The target is the small subunit of nitrite reductase (NADH): MTLTATHPASAPHAVTGTATASEQAAWHPVCPLDRLEPLWAEAALVAGEQLAVVRLPSDEVLAVSHWDPYANAPVMARGIVGSRQGRPTLASPLHKQVYDLATGQCLTDPALRLATFPVRVRDRIVEVRAA

The starting antibody Fv, with heavy (HC) and light (LC) chains each numbered sequentially: VH: QVQLVQSGAEVKKPGASVKVSCKAFGYTFTDYYMHWVRQAPGQGLEWVGWILPSMNYARYAQKFQGRVTMTRDTSISTAYMELSRLRSDDTAVYYCAREDNGDGSDFDSWGQGTMVTVSS VL: DIQMTQSPSSVSASVGDRVTIACQASQYIESFLNWYQQRPGKAPQLLIYAASSLQSGVPSRFSGSGSGTDFTLTINSLQPEDFATYYCQQSFSKYYTFGGGTKLEIK

Predicted structure:
Amino acid sequence: MTLTATHPASAPHAVTGTATASEQAAWHPVCPLDRLEPLWAEAALVAGEQLAVVRLPSDEVLAVSHWDPYANAPVMARGIVGSRQGRPTLASPLHKQVYDLATGQCLTDPALRLATFPVRVRDRIVEVRAA
Amino acid sequence: QVQLVQSGAEVKKPGASVKVSCKAFGYTFTDYYMHWVRQAPGQGLEWVGWILPSMNYARYAQKFQGRVTMTRDTSISTAYMELSRLRSDDTAVYYCAREDNGDGSDFDSWGQGTMVTVSS
Amino acid sequence: DIQMTQSPSSVSASVGDRVTIACQASQYIESFLNWYQQRPGKAPQLLIYAASSLQSGVPSRFSGSGSGTDFTLTINSLQPEDFATYYCQQSFSKYYTFGGGTKLEIK
């Protein structure tokens, strides 16, 4: 069975502690690019932050918080990747809120915003900063 | 009102290909997944795959990998499904269906269906 | 692929009856389960999404419940137009699957 599970971690998917500011500012390798299927969000735990990581068909990779601020729950990696007026989006699996993946802005409720995280691909390895 | 209008019935011989079209009305075609679902006579529904028109990217059920191609023409808001190397057990009604762009990934609008008959 | 098992495969009932249709997933799917109605010769129509949310325009006699692996569709006080085939469908995995269907026939 491949590619339907959350990022493998030794601990439960809940955040178990806080990383230091130095750890959050560092680039952390997450996975090879090939492990990400385009248009399928994956959960990742990076320096204490639960994230949803998305590969687009262009091989651009985006990362947002796994925490849906509307639902108040860590569910975003189970959301639906989509498009709104040429912008890549992630829709909440619980309440149909649609977030711009690049900016985090909720397109269906202007009061809501997902945290976004810097991502780079180096030597075909996806790396993310938690801060 | 969302509406999906499909091309007419097709009769094909084994080994041929068929291309079914689905024209979308009443919404922004490029913002929603378009799915294809088939139903053999007297049988249940079977998911074939989807295309996301904005990104021209498709995912196919494993059973159809290598025989199905999903494409679209955004200038006329039309999705296509082509199935090759047809067999008699490909005889079915083929539906297009729009996925709601929210949770649940439900099919909230369906085309009228296209009967494809494969006979020798 | 996630297998979706519906039971019963068919049921006979009378106008005014209550009917319950079960759907079981072969693995945990949270609440990513939808219910469709298909009348003979027609395309399917969405009834319930996200396990329990009623689609706009669907009569309140329809309801859905469950989460995880076990789900039910309940139809209260059957009407003549409710005699149709009902399908569950999961959207949890990359590859969507339907249940085998439950045919509801008038008795």
């Amino acid at each position: 069975m491949t590619l339907t599970a959350t990022h493998p971690a030794s601990a439960p998917h809940a955040v178990t502690g806080t990383a230091t500011a130095s750890e959050q500012a560092a680039w952390h390798p997450v996975c090879p690019l090939d492990r990400l299927e385009p248009l399928w969000a994956e959960a990742a735990l990076v320096a204490g932050e639960q994230l949803a990581v998305v590969r687009l068909p262009s091989d651009e990779v985006l990362a947002v918080s796994h925490w849906d601020p509307y639902a108040n729950a860590p569910v975003m990696a189970r959301g639906i990747v989509g498009s709104r007026q040429g912008r890549p989006t992630l829709a909440s699996p619980l309440h149909k809120q649609v977030y711009d993946l690049a900016t985090g802005q909720c397109l269906t409720d202007p009061a809501l915003r997902l945290a976004t995280f810097p991502v780079r691909v180096r030597d075909r390895i996806v790396e993310v900063r938690a801060a | 009102q969302v509406q999906l209008v499909q091309s007419g019935a097709e009769v094909k011989k084994p080994g041929a290909s068929v291309k079914v079209s689905c024209k979308a009305f009443g919404y922004t075609f490029t913002d929603y997944y378009m799915h294809w679902v088939r139903q053999a006579p007297g049988q249940g529904l079977e998911w074939v795959g989807w295309i996301l028109p904005s990104m021209n990217y498709a995912r196919y059920a494993q059973k159809f990998q290598g025989r199905v191609t999903m494409t679209r023409d955004t200038s006329i808001s039309t999705a296509y499904m082509e199935l090759s190397r047809l067999r008699s057990d490909d005889t079915a009604v083929y539906y297009c269906a729009r996925e709601d762009n929210g949770d649940g990934s439900d099919f909230d609008s369906w085309g009228q269906g296209t009967m494809v008959t494969v006979s020798s | 692929d996630i297998q979706m098992t519906q039971s019963p495969s068919s049921v006979s009932a009378s106008v005014g009856d209550r009917v319950t249709i079960a759907c079981q997933a072969s693995q945990y799917i949270e609440s990513f389960l939808n219910w469709y109605q298909q009348r003979p010769g027609k395309a399917p129509q969405l009834l319930i999404y996200a396990a329990s949310s009623l689609q706009s325009g669907v009569p309140s006699r329809f309801s859905g419940s469950g989460s995880g692996t076990d789900f039910t569709l309940t139809i209260n006080s059957l009407q003549p137009e409710d005699f149709a085939t009902y399908y569950c469908q999961q959207s949890f995995s990359k590859y969507y699957t339907f249940g085998g269907g439950t045919k509801l026939e008038i008795k």

All structures and binding outcomes are computed predictions, without experimental support.

Trial 1 combines HC Leu52→Tyr and HC Gly104→Leu, and modeling suggests a loss of affinity relative to the parent, meaning the best design so far. In CDR-H2, the tyrosine keeps leucine's packing against target Leu39 and Gly82 and adds hydrogen bonds to target Ser83. In CDR-H3, Leu104 reaches target Pro93, where glycine has no stable contact. However, HC Met55 loses target Pro88. The added bulk may disturb the fit, but neither change can be blamed individually.

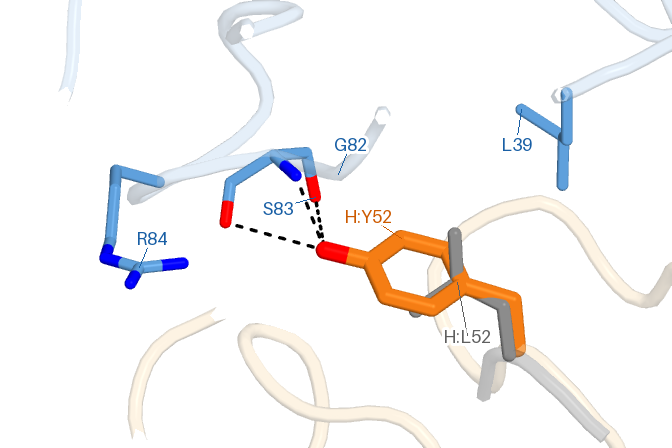
HC Leu52→Tyr, with the old side chain in gray, the new one in orange, and target Leu39, Gly82, Ser83 and Arg84 in blue. These views use one predicted model apiece and draw its polar contacts as dashes; the text goes by what most predictions agree on, which may be fewer bonds.

In trial 2, evaluating HC Asp31→Met suggests much poorer binding. The parent's CDR-H1 aspartate lies against target Arg84 and hydrogen-bonds to the backbone of target Gln85. Methionine lacks the carboxylate suited to this polar site, and the variant cannot be placed reliably on the target.

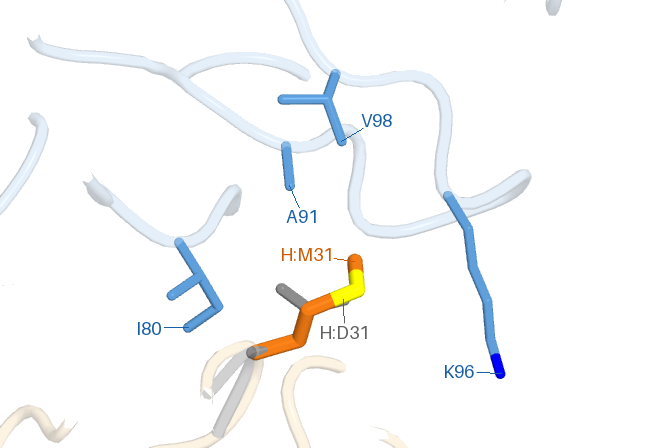
HC Asp31→Met, with the parent overlaid on the variant's pose and target Ile80, Ala91, Lys96 and Val98 shown.

Trial 3, HC Glu99→Asp with LC Glu30→Lys, is predicted to be about equivalent to the parent. Shortening HC Glu99 in CDR-H3 removes only a marginal contact with target Ile80. The charge reversal in CDR-L1 removes packing and a salt bridge with target Arg78, leaving the lysine grazing target Val75 and Leu94. LC Phe92 now packs against Arg78, which may offset the loss. Neither change is kept.

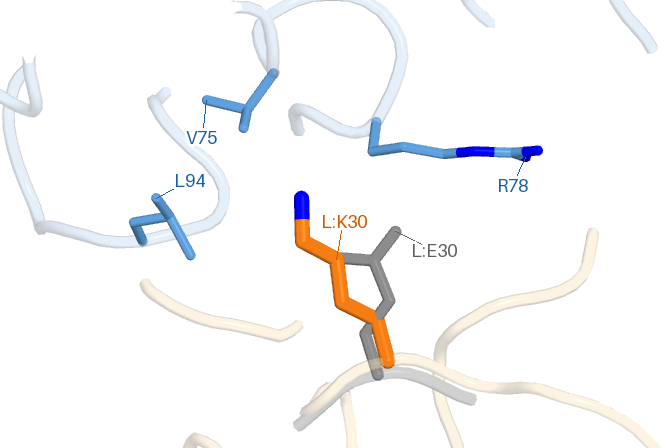
LC Glu30→Lys, with target Val75, Arg78 and Leu94.

For trial 4, HC Arg59→Val, the prediction is that binding falls sharply. This CDR-H2 arginine rests against target Glu37, forms a salt bridge with it and hydrogen-bonds to the backbone of target Pro38. Short, nonpolar valine can supply neither polar interaction, which probably explains why no dependable binding mode emerges.

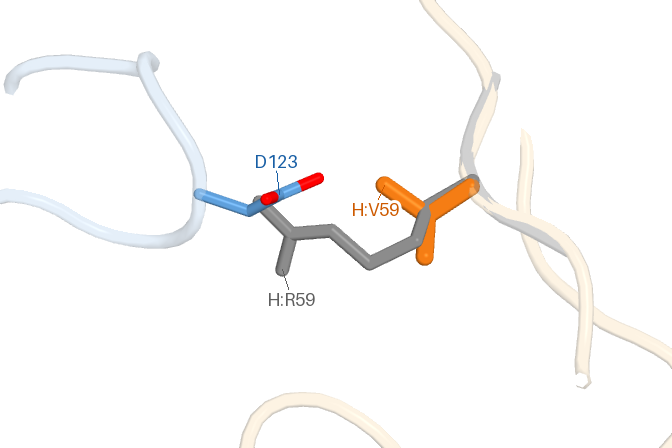
HC Arg59→Val, with the parent superimposed on the variant's pose and target Asp123 shown.

Trial 5 considers HC Asp31→Ser, which is expected to weaken binding greatly. Serine can hydrogen-bond, but it is shorter than aspartate and uncharged, and the variant's placement is uncertain. Polarity alone appears insufficient beside target Arg84 and Gln85.

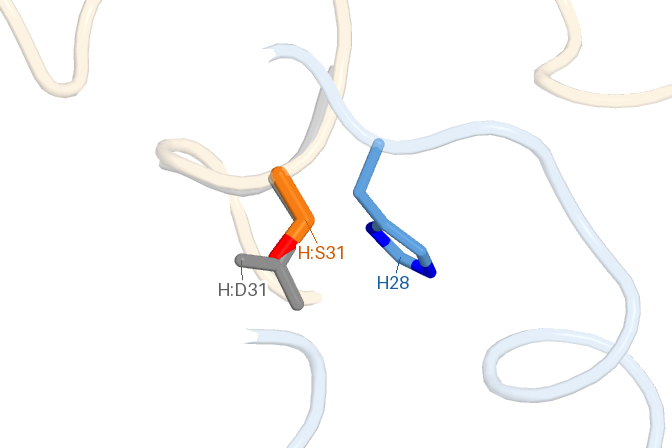
HC Asp31→Ser, with the parent overlaid on the variant's pose and target His28 shown.

With HC Asp31→Leu in trial 6, modeling suggests a large loss of affinity. Leucine roughly resembles aspartate in shape, but its side chain cannot accept a hydrogen bond, and again the complex is poorly defined. Together, the methionine, serine and leucine variants suggest that the carboxylate itself matters.

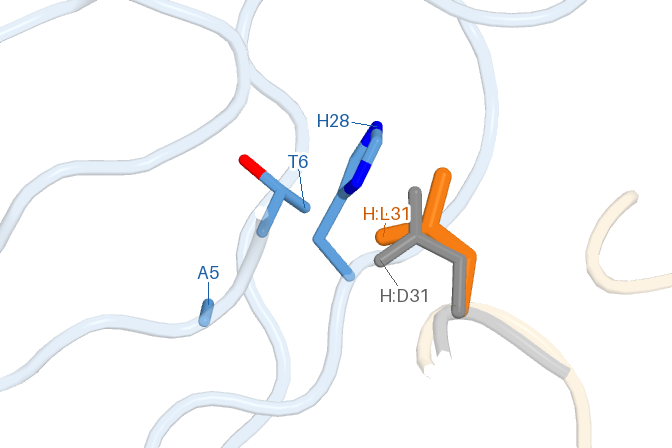
HC Asp31→Leu, with the parent superimposed on the variant's pose and target Ala5, Thr6 and His28 shown.

In trial 7, assessment of HC Ser54→Glu with LC Phe92→Ile predicts far poorer binding. In CDR-H2, glutamate trades serine's hydrogen bond to target Ser83 for packing against Ser83 and Gly86. In CDR-L3, isoleucine gives up a faint contact with target Trp40. Elsewhere, HC Arg59 loses its hydrogen bond to target Pro38, and LC Lys94 no longer packs against target Glu37. The disturbance thus seems to spread, although the two changes cannot be separated.

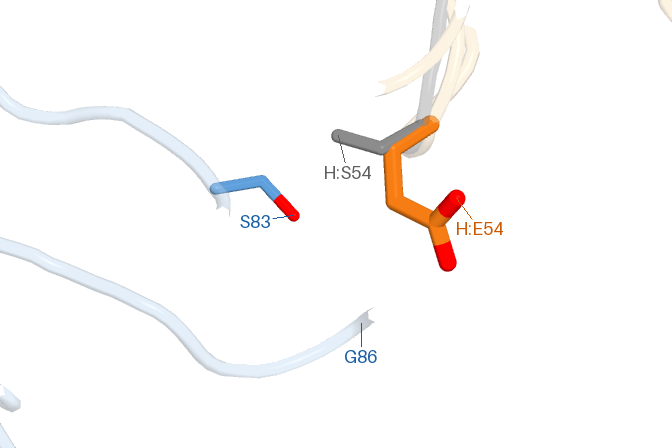
HC Ser54→Glu, with target Ser83 and Gly86.

Trial 8, HC Thr30→Ala with HC Ser105→Arg, is computed to bind better than the parent. In CDR-H3, serine only brushes target Ile80, whereas arginine packs against it, plausibly through its long aliphatic stem. In CDR-H1, alanine drops a slight contact with target Ser83, while neighboring HC Asp31 gains packing and a hydrogen bond there. LC Phe32 loses its packing against target Arg78. Either change could account for the gain, and both pass into the new parent.

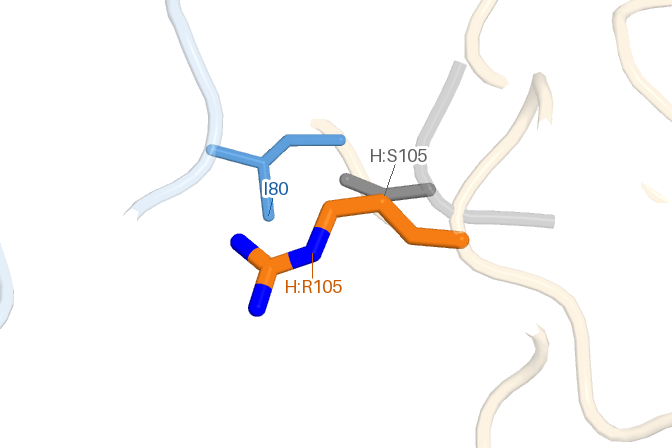
HC Ser105→Arg, with target Ile80.

For trial 9, LC Lys94→Leu, predicted binding is sharply down. The CDR-L3 lysine lies against target Glu37 and Trp40 and forms a salt bridge with the glutamate. Leucine offers nonpolar surface without the charge or reach, and the model finds no convincing arrangement. Hydrophobic packing alone seems a poor substitute here.

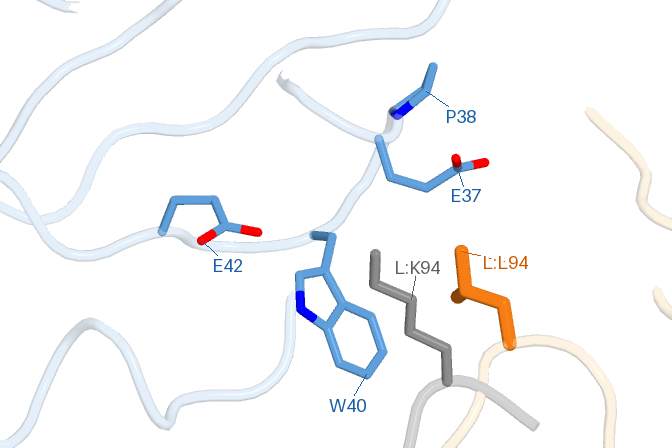
LC Lys94→Leu, with target Glu37, Pro38, Trp40 and Glu42.

Trial 10 examines HC Leu52→Asp, which is expected to worsen binding substantially. Aspartate still contacts target Leu39, but placing a charge against that nonpolar side chain is probably costly. HC Asp31 and HC Ser54 also lose their contacts with target Ser83. A new hydrogen bond from HC Tyr57 to target Glu37 and new packing of HC Arg105 against target Trp40 do not compensate.

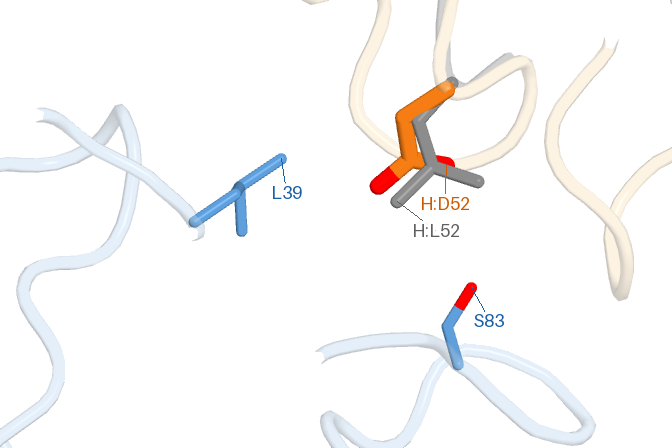
HC Leu52→Asp, with target Leu39 and Ser83.

Trial 11 pairs LC Phe32→Tyr with LC Lys94→Ala, and modeling suggests reduced affinity. The antibody adopts a different pose. Residue 32 in CDR-L1 skims target Arg120 instead of Pro93, and LC Ala94 meets target Asp123 instead of Glu37 and Trp40. Losing the lysine may release the original arrangement, consistent with trial 9, but the tyrosine could also contribute.

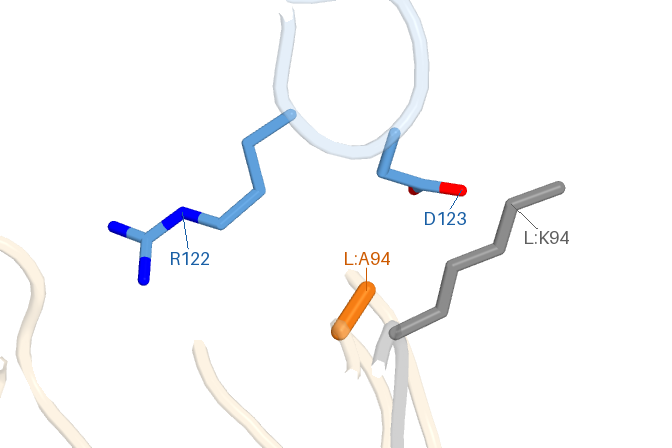
LC Lys94→Ala, with the parent overlaid on the variant's pose and target Arg122 and Asp123 shown.

In trial 12, evaluation of HC Asp103→Val predicts better binding. The parent's CDR-H3 aspartate sits against target Lys96 without forming a salt bridge, whereas valine packs against target Pro93. A small hydrophobic side chain probably suits the proline ring and avoids the cost of partly burying a carboxylate. This variant becomes the parent.

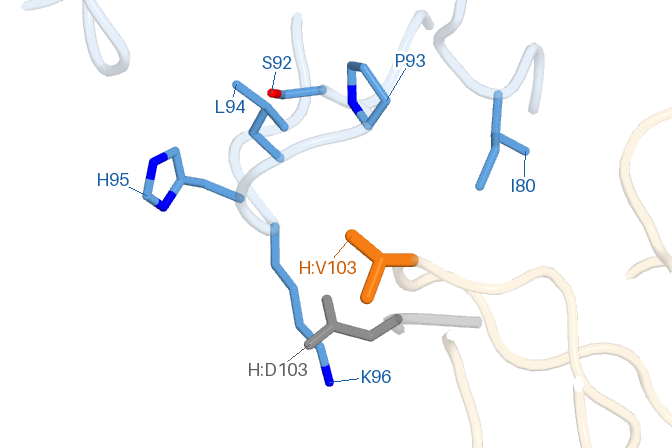
HC Asp103→Val, with target Ile80 and the stretch from Ser92 to Lys96.

Trial 13, HC Tyr57→Trp with LC Lys94→Gln, is predicted to be far worse than the parent. The CDR-H2 tyrosine hydrogen-bonds to target Glu37 and nestles against target Pro38, Leu39 and Pro57, while LC Lys94 contacts target Glu37 and Trp40. The variant has no trustworthy pose. A larger ring without the hydroxyl, the loss of positive charge near Glu37, or both may be responsible.

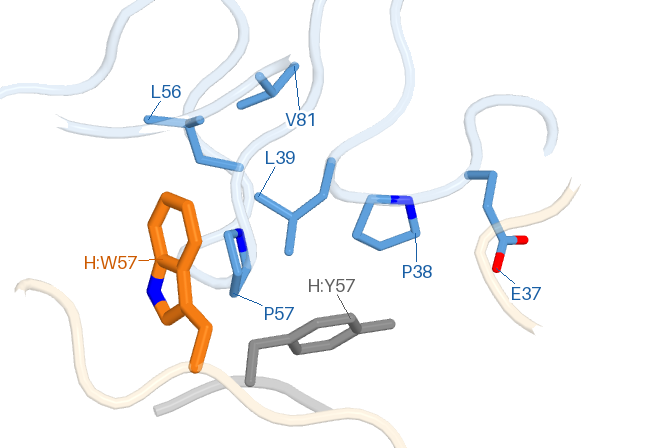
HC Tyr57→Trp, with target Glu37, Pro38, Leu39, Leu56, Pro57 and Val81.

For trial 14, HC Arg59→Lys, computed binding is down. Lysine preserves the salt bridge with target Glu37 but loses the packing against it and the hydrogen bond to the target Pro38 backbone. Added contact between HC Arg105 and target Trp40 does not make up the difference. The penalty is milder than with valine, suggesting that charge supplies part of arginine's contribution and the guanidinium group's geometry supplies more.

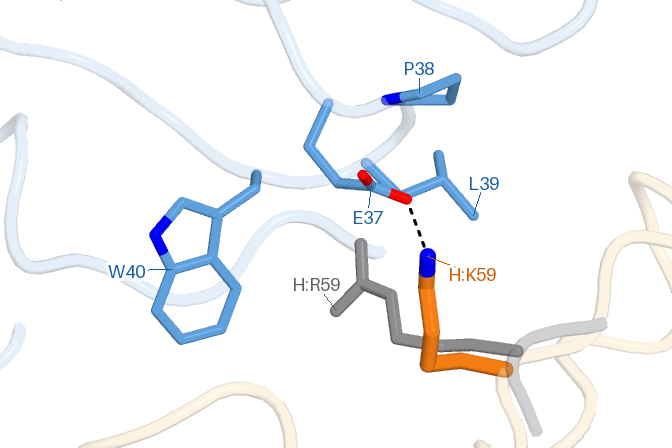
HC Arg59→Lys, with target Glu37, Pro38, Leu39 and Trp40.

The best design overall comes from trial 12 and carries HC Thr30→Ala, HC Asp103→Val and HC Ser105→Arg. Its interface is modeled with confidence, and it is predicted to bind far better than the starting antibody.

Its sequence is: VH: QVQLVQSGAEVKKPGASVKVSCKAFGYTFADYYMHWVRQAPGQGLEWVGWILPSMNYARYAQKFQGRVTMTRDTSISTAYMELSRLRSDDTAVYYCAREDNGVGRDFDSWGQGTMVTVSS VL: DIQMTQSPSSVSASVGDRVTIACQASQYIESFLNWYQQRPGKAPQLLIYAASSLQSGVPSRFSGSGSGTDFTLTINSLQPEDFATYYCQQSFSKYYTFGGGTKLEIK

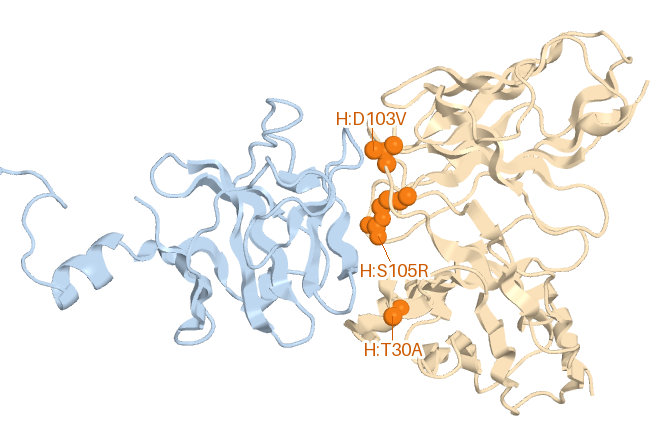
The final complex, with the target in pale blue, the antibody in pale orange, and side chains that differ from the start as orange spheres.

The predictions favor a binder that preserves two polar anchors. At the target's Glu37–Trp40 loop, they prefer arginine at HC 59, for both its salt bridge and its backbone hydrogen bond, and lysine at LC 94, which in the final model packs there without a salt bridge. At target Ser83–Gln85, they prefer aspartate at HC 31, accompanied by a hydrogen bond from the small HC Ser54.

Between these anchors, the favored surface is largely nonpolar. HC Trp50, Leu52, Met55 and Tyr57 surround target Leu39, and HC Tyr33 packs against target Val81 and bonds to its backbone. In CDR-H3, the models favor valine at HC 103 against target Pro93. Arginine at HC 105 reaches target Ile80, although its benefit is seen only together with HC Ala30. LC Glu30 pairs with target Arg78 but appears dispensable in the one combination tested.

The predictions argue against neutral replacements at HC 31, HC 59 or LC 94, and against an acidic residue facing target Leu39. Larger side chains at HC 52, 54 and 57 also warrant caution, though each is tested only alongside another change. Added contacts are a poor guide to predicted affinity when the existing anchors are disturbed.